# Substitutions in a minibinder against a Hahella HNH domain-containing protein

The target was an HNH domain-containing protein from Hahella.

Target sequence: MLDSERNYPRDIDGCQLCRRDVPSLTRHHLIPKTLHGKKNIRRQYDRDYLNKAIVWVCRPCHSFIHGLKSESELATYYNSLESLRALPEVQEFAQWLGSKPAGFSPKKKLRKKGG

Starting minibinder: GDDDDDDDEDDRLYARLRRFLRELKEDFLSQFPPNERTRRNAEKLENIARGIAKQGSDLTVEELEEDFLMFVEFYREKAKKEIEEEREDEDEDE

Predicted structure:
Amino acid sequence: MLDSERNYPRDIDGCQLCRRDVPSLTRHHLIPKTLHGKKNIRRQYDRDYLNKAIVWVCRPCHSFIHGLKSESELATYYNSLESLRALPEVQEFAQWLGSKPAGFSPKKKLRKKGG
Amino acid sequence: GDDDDDDDEDDRLYARLRRFLRELKEDFLSQFPPNERTRRNAEKLENIARGIAKQGSDLTVEELEEDFLMFVEFYREKAKKEIEEEREDEDEDE
């Protein structure tokens, strides 16, 4: 894959949770963007930090952490890559997904074949 | 936000996602014994789906459906592993 086809910085070697080498990653703000306007957040963090404190994750990993924890919990308790990686549920999901090929996409399997 | 302006299309897309999630949950429940472990795993699946919808994702319906399928597969493989471990423990005791 050519570097010009990736949407993330050169020093990012793939999803920072599952480690898969995929062409497209999303930006997860360690302090979620919806909270950047709150006074207590702006009092704790300058705007440059809020905008730059990002981890790059594939879409399934990004969806998983937001499904697992609220934005307030992410901002308060899981606001670093290390703290996200330390969550047992994230470890299990990331290890599982990391075992899959980069193009892995389970098809709709709501009905069994022949059924 | 912008989603306030397109309520009718949002309602149709929302109904599609809810129906899809219901189908995935029913499929998951049908594959495993109807016990508390199976219900807990199905609840985790449902809670993750609600968390994503609550956060106003920019994902398309198709991308959300792909993520839901991913989560179902993860919990399915986890449930199979738990059952295999229980059977191995019982065989050792017997």

All structures and binding outcomes described here were computed predictions, without experimental support.

## F20E/D67N

F20E/D67N was examined first, and predicted binding was diminished relative to the starting design, which remained the reference. Binder F20, in helix 1, had packed against target K108 and L110, whereas glutamate kept no stable contact. Binder D67, in helix 3, had formed a salt bridge with target R59 and a hydrogen bond with S63; the uncharged asparagine only rested against target P60. Binder E63 and E66 also lost target R59, although binder D58 gained a salt bridge to it. Disrupted pairing around this arginine may have contributed.

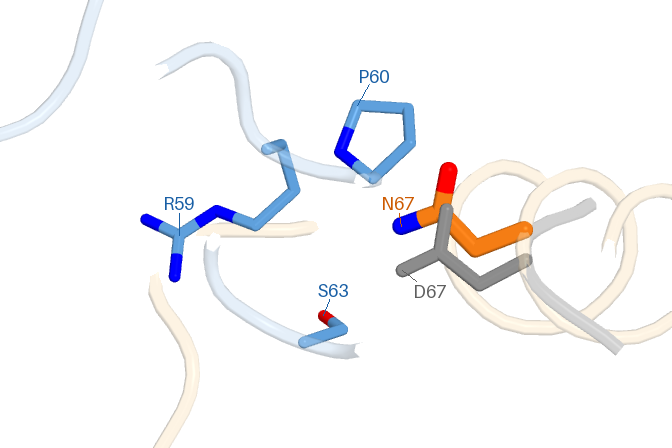
D67N beside target R59, P60 and S63, with the old side chain in gray, the new one in orange and target residues in blue. Throughout, dashed lines are the polar contacts of just the one model drawn; the description keeps to bonds found in a majority of the models.

## F20P/I52Q/E77R

Per the model, F20P/I52Q/E77R probably impaired recognition of the target. Binder R77 still lay against target W96 but lost the hydrogen bond to it, and a salt bridge with target K100 gave way to neighboring positive charges. Binder P20, a likely helix breaker, only grazed target L110, while binder Q52 preserved the contact with target S63.

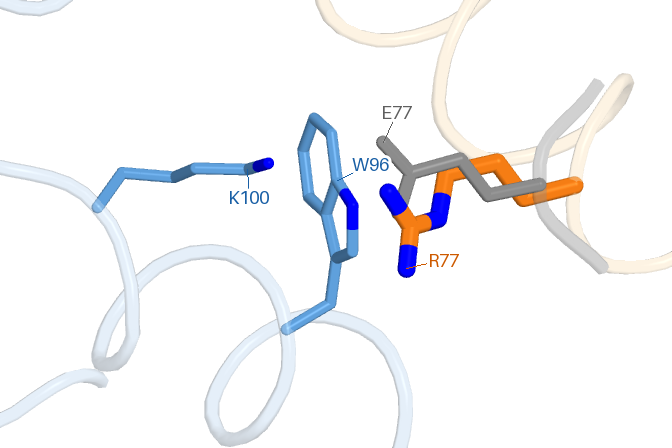
E77R with target W96 and K100.

## E65L/F74L

E65L/F74L was modeled and appeared to impair binding. Binder F74 had spanned target F64, E92, F93 and W96, but the smaller leucine reached only F93 and W96. E65L removed a salt bridge with target K108. Either poorer filling of the aromatic patch or the missing charge pair could have been responsible.

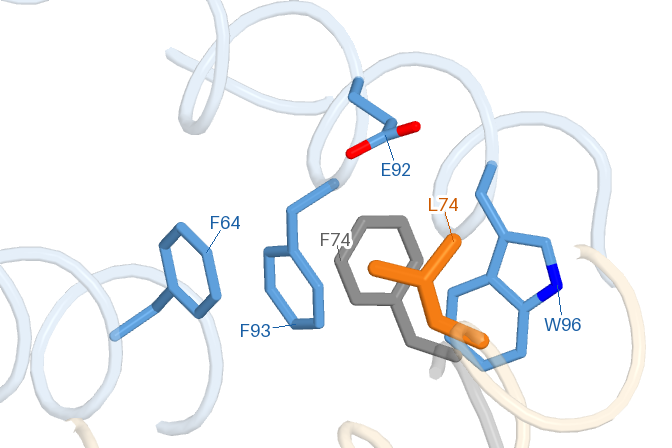
F74L with target F64, E92, F93 and W96.

## M70I/V72L

M70I/V72L was evaluated for its effect on binding, and the prediction was favorable. Binder I70 occupied the hydrophobic site formed by target P60, F93, W96, F104 and P106, as methionine had, but no longer reached target L97. Binder position 72 had no persistent target contact with either side chain. The contacts did not explain the gain. This variant became the reference.

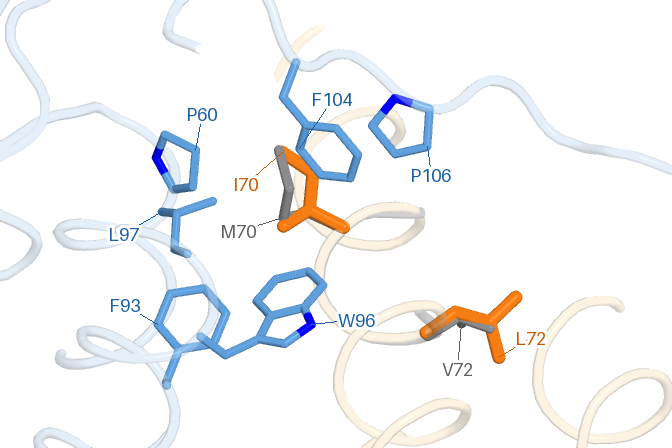
M70I/V72L with target P60, F93, W96, L97, F104 and P106.

## E23R/I70M

When E23R/I70M was examined, predicted binding was essentially unaffected, and the reference was kept. The restored methionine regained target L97. Binder position 23 exchanged a salt bridge with target K108 for packing against L110, and binder E66 lost a hydrogen bond to target S105. The hydrophobic site seemed to accept either methionine or isoleucine, which cautioned against crediting the preceding gain to M70I alone.

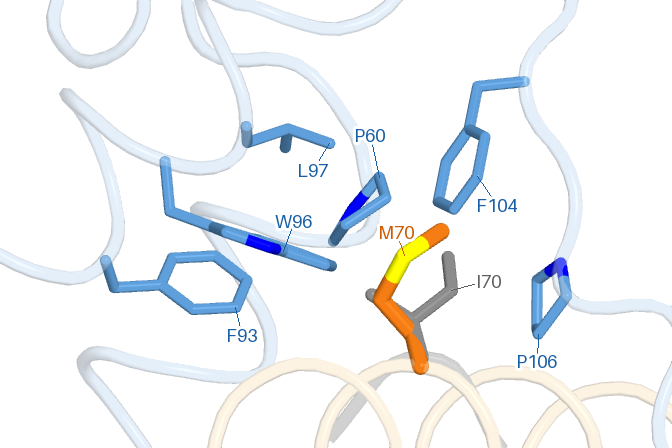
I70M with target P60, F93, W96, L97, F104 and P106.

## I70P/E73D/F74V

Per the model, I70P/E73D/F74V severely impaired recognition. The binder could not be placed reliably on the target, so no new contacts were assigned. In the reference, all three positions had touched target W96, and binder I70 and F74 had covered much of the surrounding hydrophobic surface. Proline lacks the backbone hydrogen bond donor used in a helix and may have distorted helix 3, while valine offered far less surface than phenylalanine.

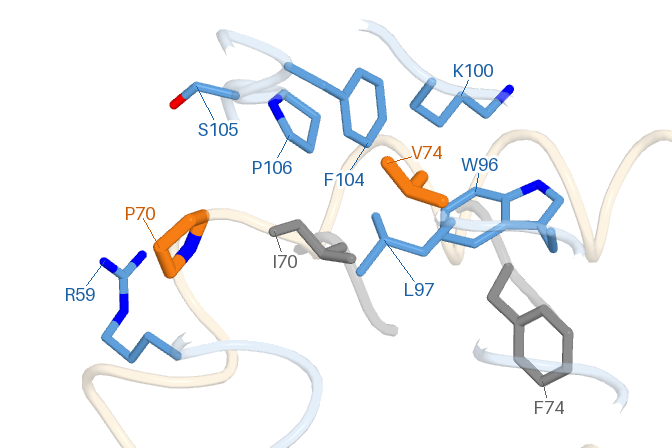
I70P/F74V laid onto the reference pose, with target R59, W96, L97, K100, F104, S105 and P106.

## D67K/I70L/E73D

The variant modeled here was D67K/I70L/E73D, and it appeared to impair binding. Binder K67 still touched target S63 but lost both the hydrogen bond to it and the salt bridge with target R59. Binder L59, E63 and E66 lost that arginine too, suggesting that a positive charge was poorly suited to this region. Binder L70 kept target P60, W96 and P106 but not F93 or F104, and binder D73 remained against target W96.

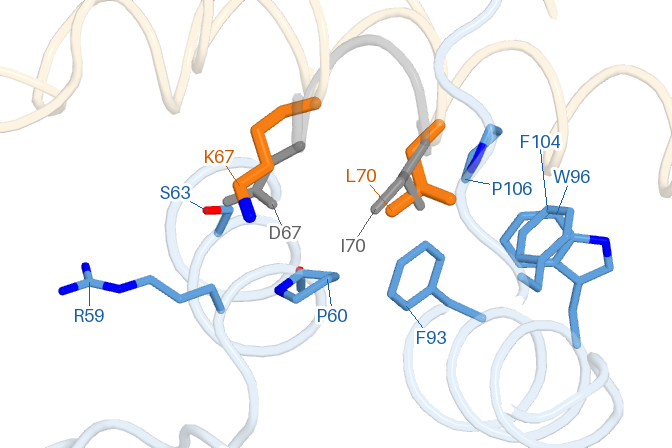
D67K/I70L with target R59, P60, S63, F93, W96, F104 and P106.

## Q55E/F74Y

Q55E/F74Y was evaluated, and its computed effect on binding was neutral, so it was not carried forward. Binder Y74 retained target F64, E92, F93 and W96, consistent with a site that accepts either aromatic ring. Binder E55 still lay against target H66 and E71, but lost the hydrogen bonds to the histidine and brought a negative charge near the glutamate, with no evident net cost.

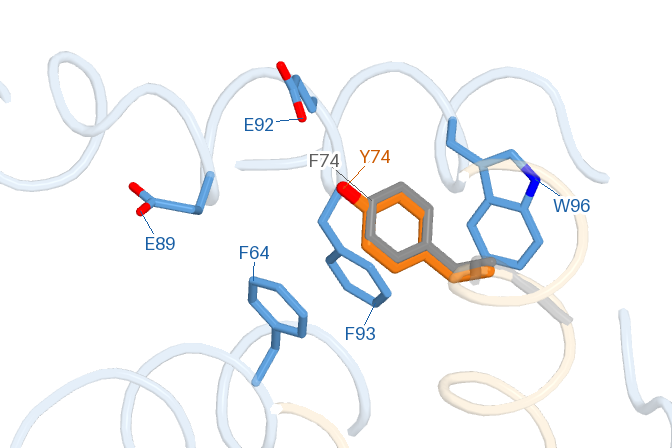
F74Y with target F64, E89, E92, F93 and W96.

## E63R/E77L

E63R/E77L was examined, and predicted binding was diminished. Binder R63 stayed against target R59, now placing like charges together. Binder L77 kept its packing with target W96 but could form neither the hydrogen bond to it nor the salt bridge with target K100. Both substitutions removed an acid facing a basic residue, a plausible cause of the decline.

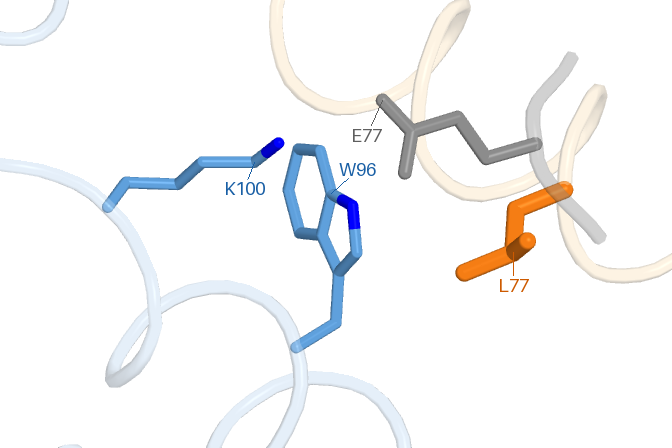
E77L with target W96 and K100.

## I48V/E63D

Per the model, I48V/E63D probably left recognition intact. Binder V48, in helix 2, reached target F64 and G67 as isoleucine had, and binder D63 added a salt bridge to the existing contact with target R59. Both substitutions conserved side-chain character. The new charge pair brought no clear net benefit, and the reference was unchanged.

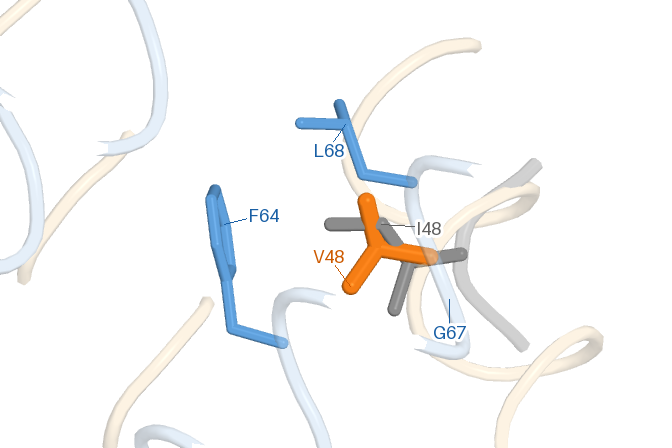
I48V with target F64, G67 and L68.

## I48L/L59Y/F74N

When modeled, I48L/L59Y/F74N appeared to impair binding greatly, and the binder adopted a different pose. Binder position 48 moved from target F64 and G67 to E92 and F93, and binder position 59 moved from target R59 to W96 and K100. The small, polar binder N74 held no lasting contact. Loss of the aromatic anchor may have permitted the rearrangement, although the substitutions were not tested separately.

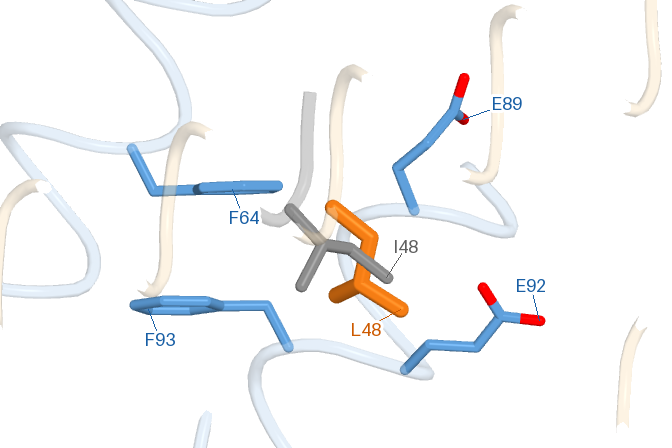
I48L with target F64, E89, E92 and F93, with the old binder laid onto the new pose.

## I52L/E73D/R76S

I52L/E73D/R76S was evaluated for binding, and the prediction was favorable. Binder D73 stayed against target W96 and gained a hydrogen bond to the backbone of target K107. Binder L52 kept target S63 but not G67, and binder position 76 had no stable contact before or after. Elsewhere, binder Q55 gained a hydrogen bond to the backbone of target K69, and binder E66 came to lie against target P106.

The added backbone bonds may have helped, but no single substitution could be credited; E73D had also appeared in two unfavorable combinations. This variant, which retained M70I/V72L, became the reference.

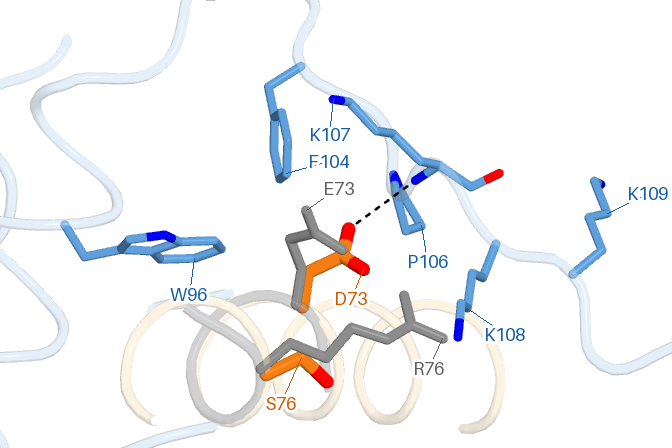
E73D/R76S with target W96, F104, P106, K107, K108 and K109.

## F20Q/E23F

F20Q/E23F was examined, and predicted binding was largely unaffected, leaving the reference in place. Binder Q20 only brushed target L110, and binder D27 no longer packed against it. Binder F23 took up contact with that leucine in place of the glutamate's salt bridge with target K112. Either the new ring compensated, or these helix 1 contacts contributed little.

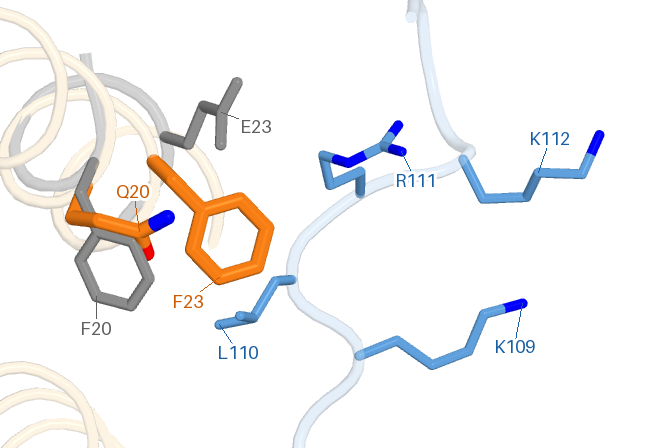
F20Q/E23F with target K109, L110, R111 and K112.

## N47D/I48Y/L52F

Per the model, N47D/I48Y/L52F strongly impaired recognition. Binder Y48 kept target F64 and G67 but lost L68, binder F52 remained against target S63, and binder position 47 stayed marginal to target G67. These modest contact changes did not account for so large a decline. Possibly, two bulky rings fitted poorly where helix 2 approached the small target residues S63 and G67.

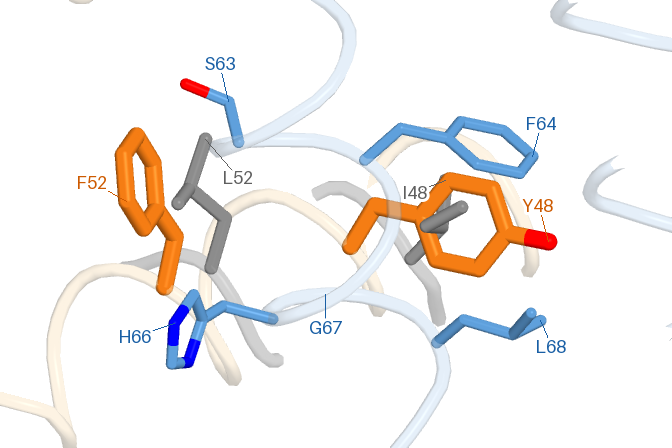
I48Y/L52F with target S63, F64, H66, G67 and L68.

## D8R/T60S/E77D

The variant modeled in this case was D8R/T60S/E77D; it appeared to leave binding unaffected and was not retained. Although shorter than glutamate, binder D77 preserved the packing and hydrogen bond with target W96 and the salt bridge with target K100, suggesting that the carboxylate mattered more than its reach. Binder positions 8 and 60 had no sustained target contact in either form.

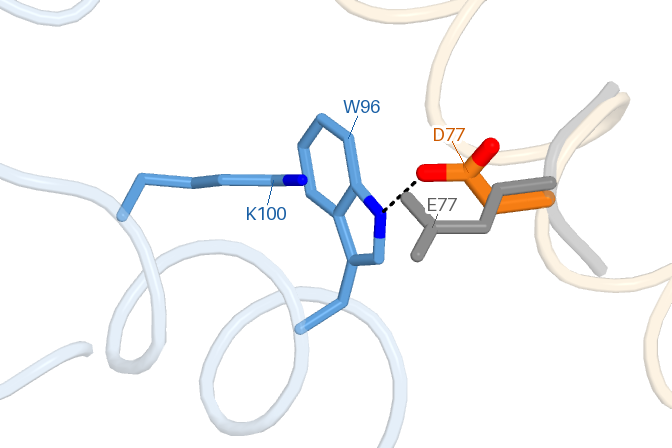
E77D with target W96 and K100.

## E23I/Q31Y/D73L

E23I/Q31Y/D73L was evaluated, and its computed effect on binding was unfavorable. Binder L73 touched target F104 as well as W96, but its nonpolar side chain could not hydrogen bond to the backbone of target K107. Binder I23 lost the salt bridge with target K112, and binder Y31 lost a glancing contact with target K108. Binder F20 also left target L110, and binder Q55 lost its backbone bonds to target H66 and K69. The extra hydrophobic contact apparently did not offset these scattered losses.

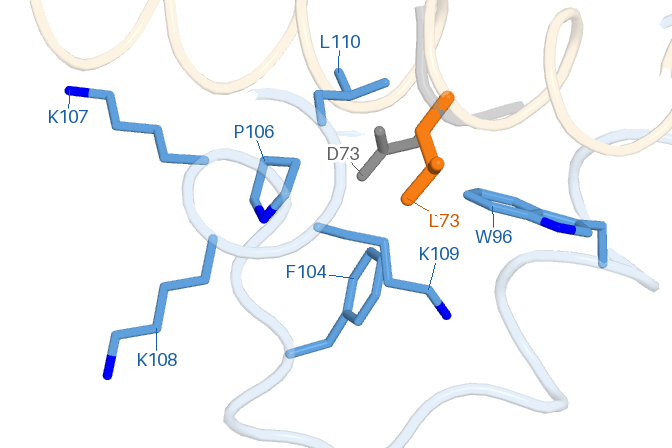
D73L with target W96, F104 and P106 through L110.

## F20Q/E77D

When F20Q/E77D was examined, predicted binding was about the same, and the reference was kept. Binder D77 maintained its interactions with target W96 and K100 and added a salt bridge to target K107. Binder Q20 and D27 both lost target L110. With no replacement ring introduced this time, binder F20 seemed dispensable, unless the new salt bridge masked its loss.

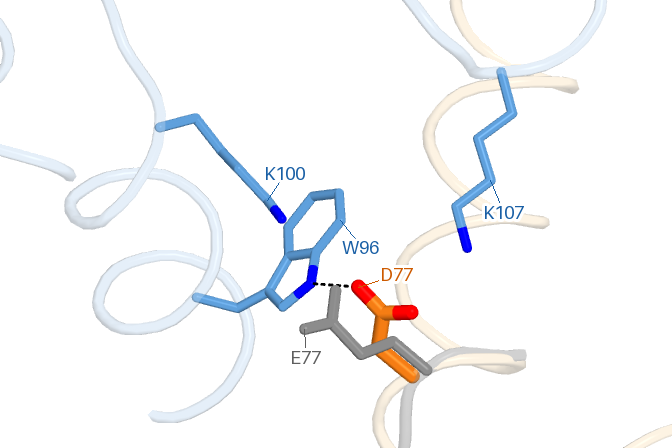
E77D with target W96, K100 and K107.

## L52H/E63N

Per the model, L52H/E63N severely impaired recognition. Binder H52 kept the packing with target S63 and added a hydrogen bond, while binder N63 still touched target R59. Binder D73 and E77 gained interactions with target K107, and binder Y75 reached target F64, whereas binder Q55 lost its bond to the backbone of target K69. These contacts did not explain the large decline. A ring at binder position 52 and the removal of an acid near target R59 were both possible causes, each echoing earlier unfavorable variants.

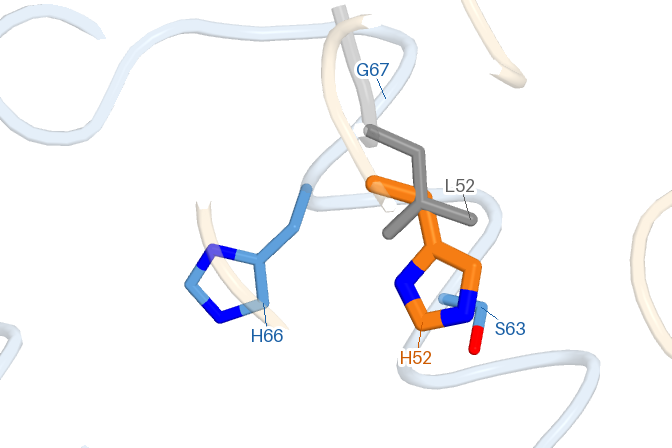
L52H with target S63, H66 and G67.

## I52L/M70I/V72L/E73D/R76S

The best design overall carried I52L/M70I/V72L/E73D/R76S. Its predicted binding was far better than that of the starting design, and its interface was modeled with confidence.

Final sequence: GDDDDDDDEDDRLYARLRRFLRELKEDFLSQFPPNERTRRNAEKLENIARGLAKQGSDLTVEELEEDFLIFLDFYSEKAKKEIEEEREDEDEDE

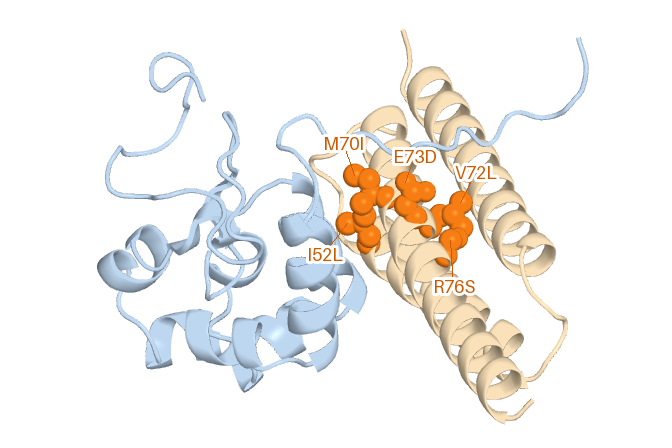
The final complex, with the target in pale blue, the binder in pale orange and side chains that differ from the start as orange spheres.

## What the predictions favored

Because every variant combined substitutions, preferences at single positions remained inferences. The predictions favored a hydrophobic center on binder helix 3, with positions 70, 71 and 74 covering target P60, F64, F93, W96, F104 and P106. Isoleucine or methionine suited position 70, and phenylalanine or tyrosine suited position 74; binder F71 was never varied.

Acidic binder residues were favored on either side of this center. At one end, D67 paired with target R59 and S63, supported by binder E66 and either acid at position 63. At the other, glutamate or aspartate at position 77 engaged target W96 and K100, and binder D73 reached the backbone of target K107 in the best design. On helix 2, aliphatic residues were preferred opposite target S63, F64 and G67: isoleucine or valine at position 48, and leucine or isoleucine at 52. Binder positions 20, 23 and 55 tolerated some change.

The predictions disfavored combinations that removed or reversed the negative charge at binder positions 63, 67 or 77, placed rings at 48 or 52, put a smaller nonaromatic residue at 74, or introduced proline into an interface helix.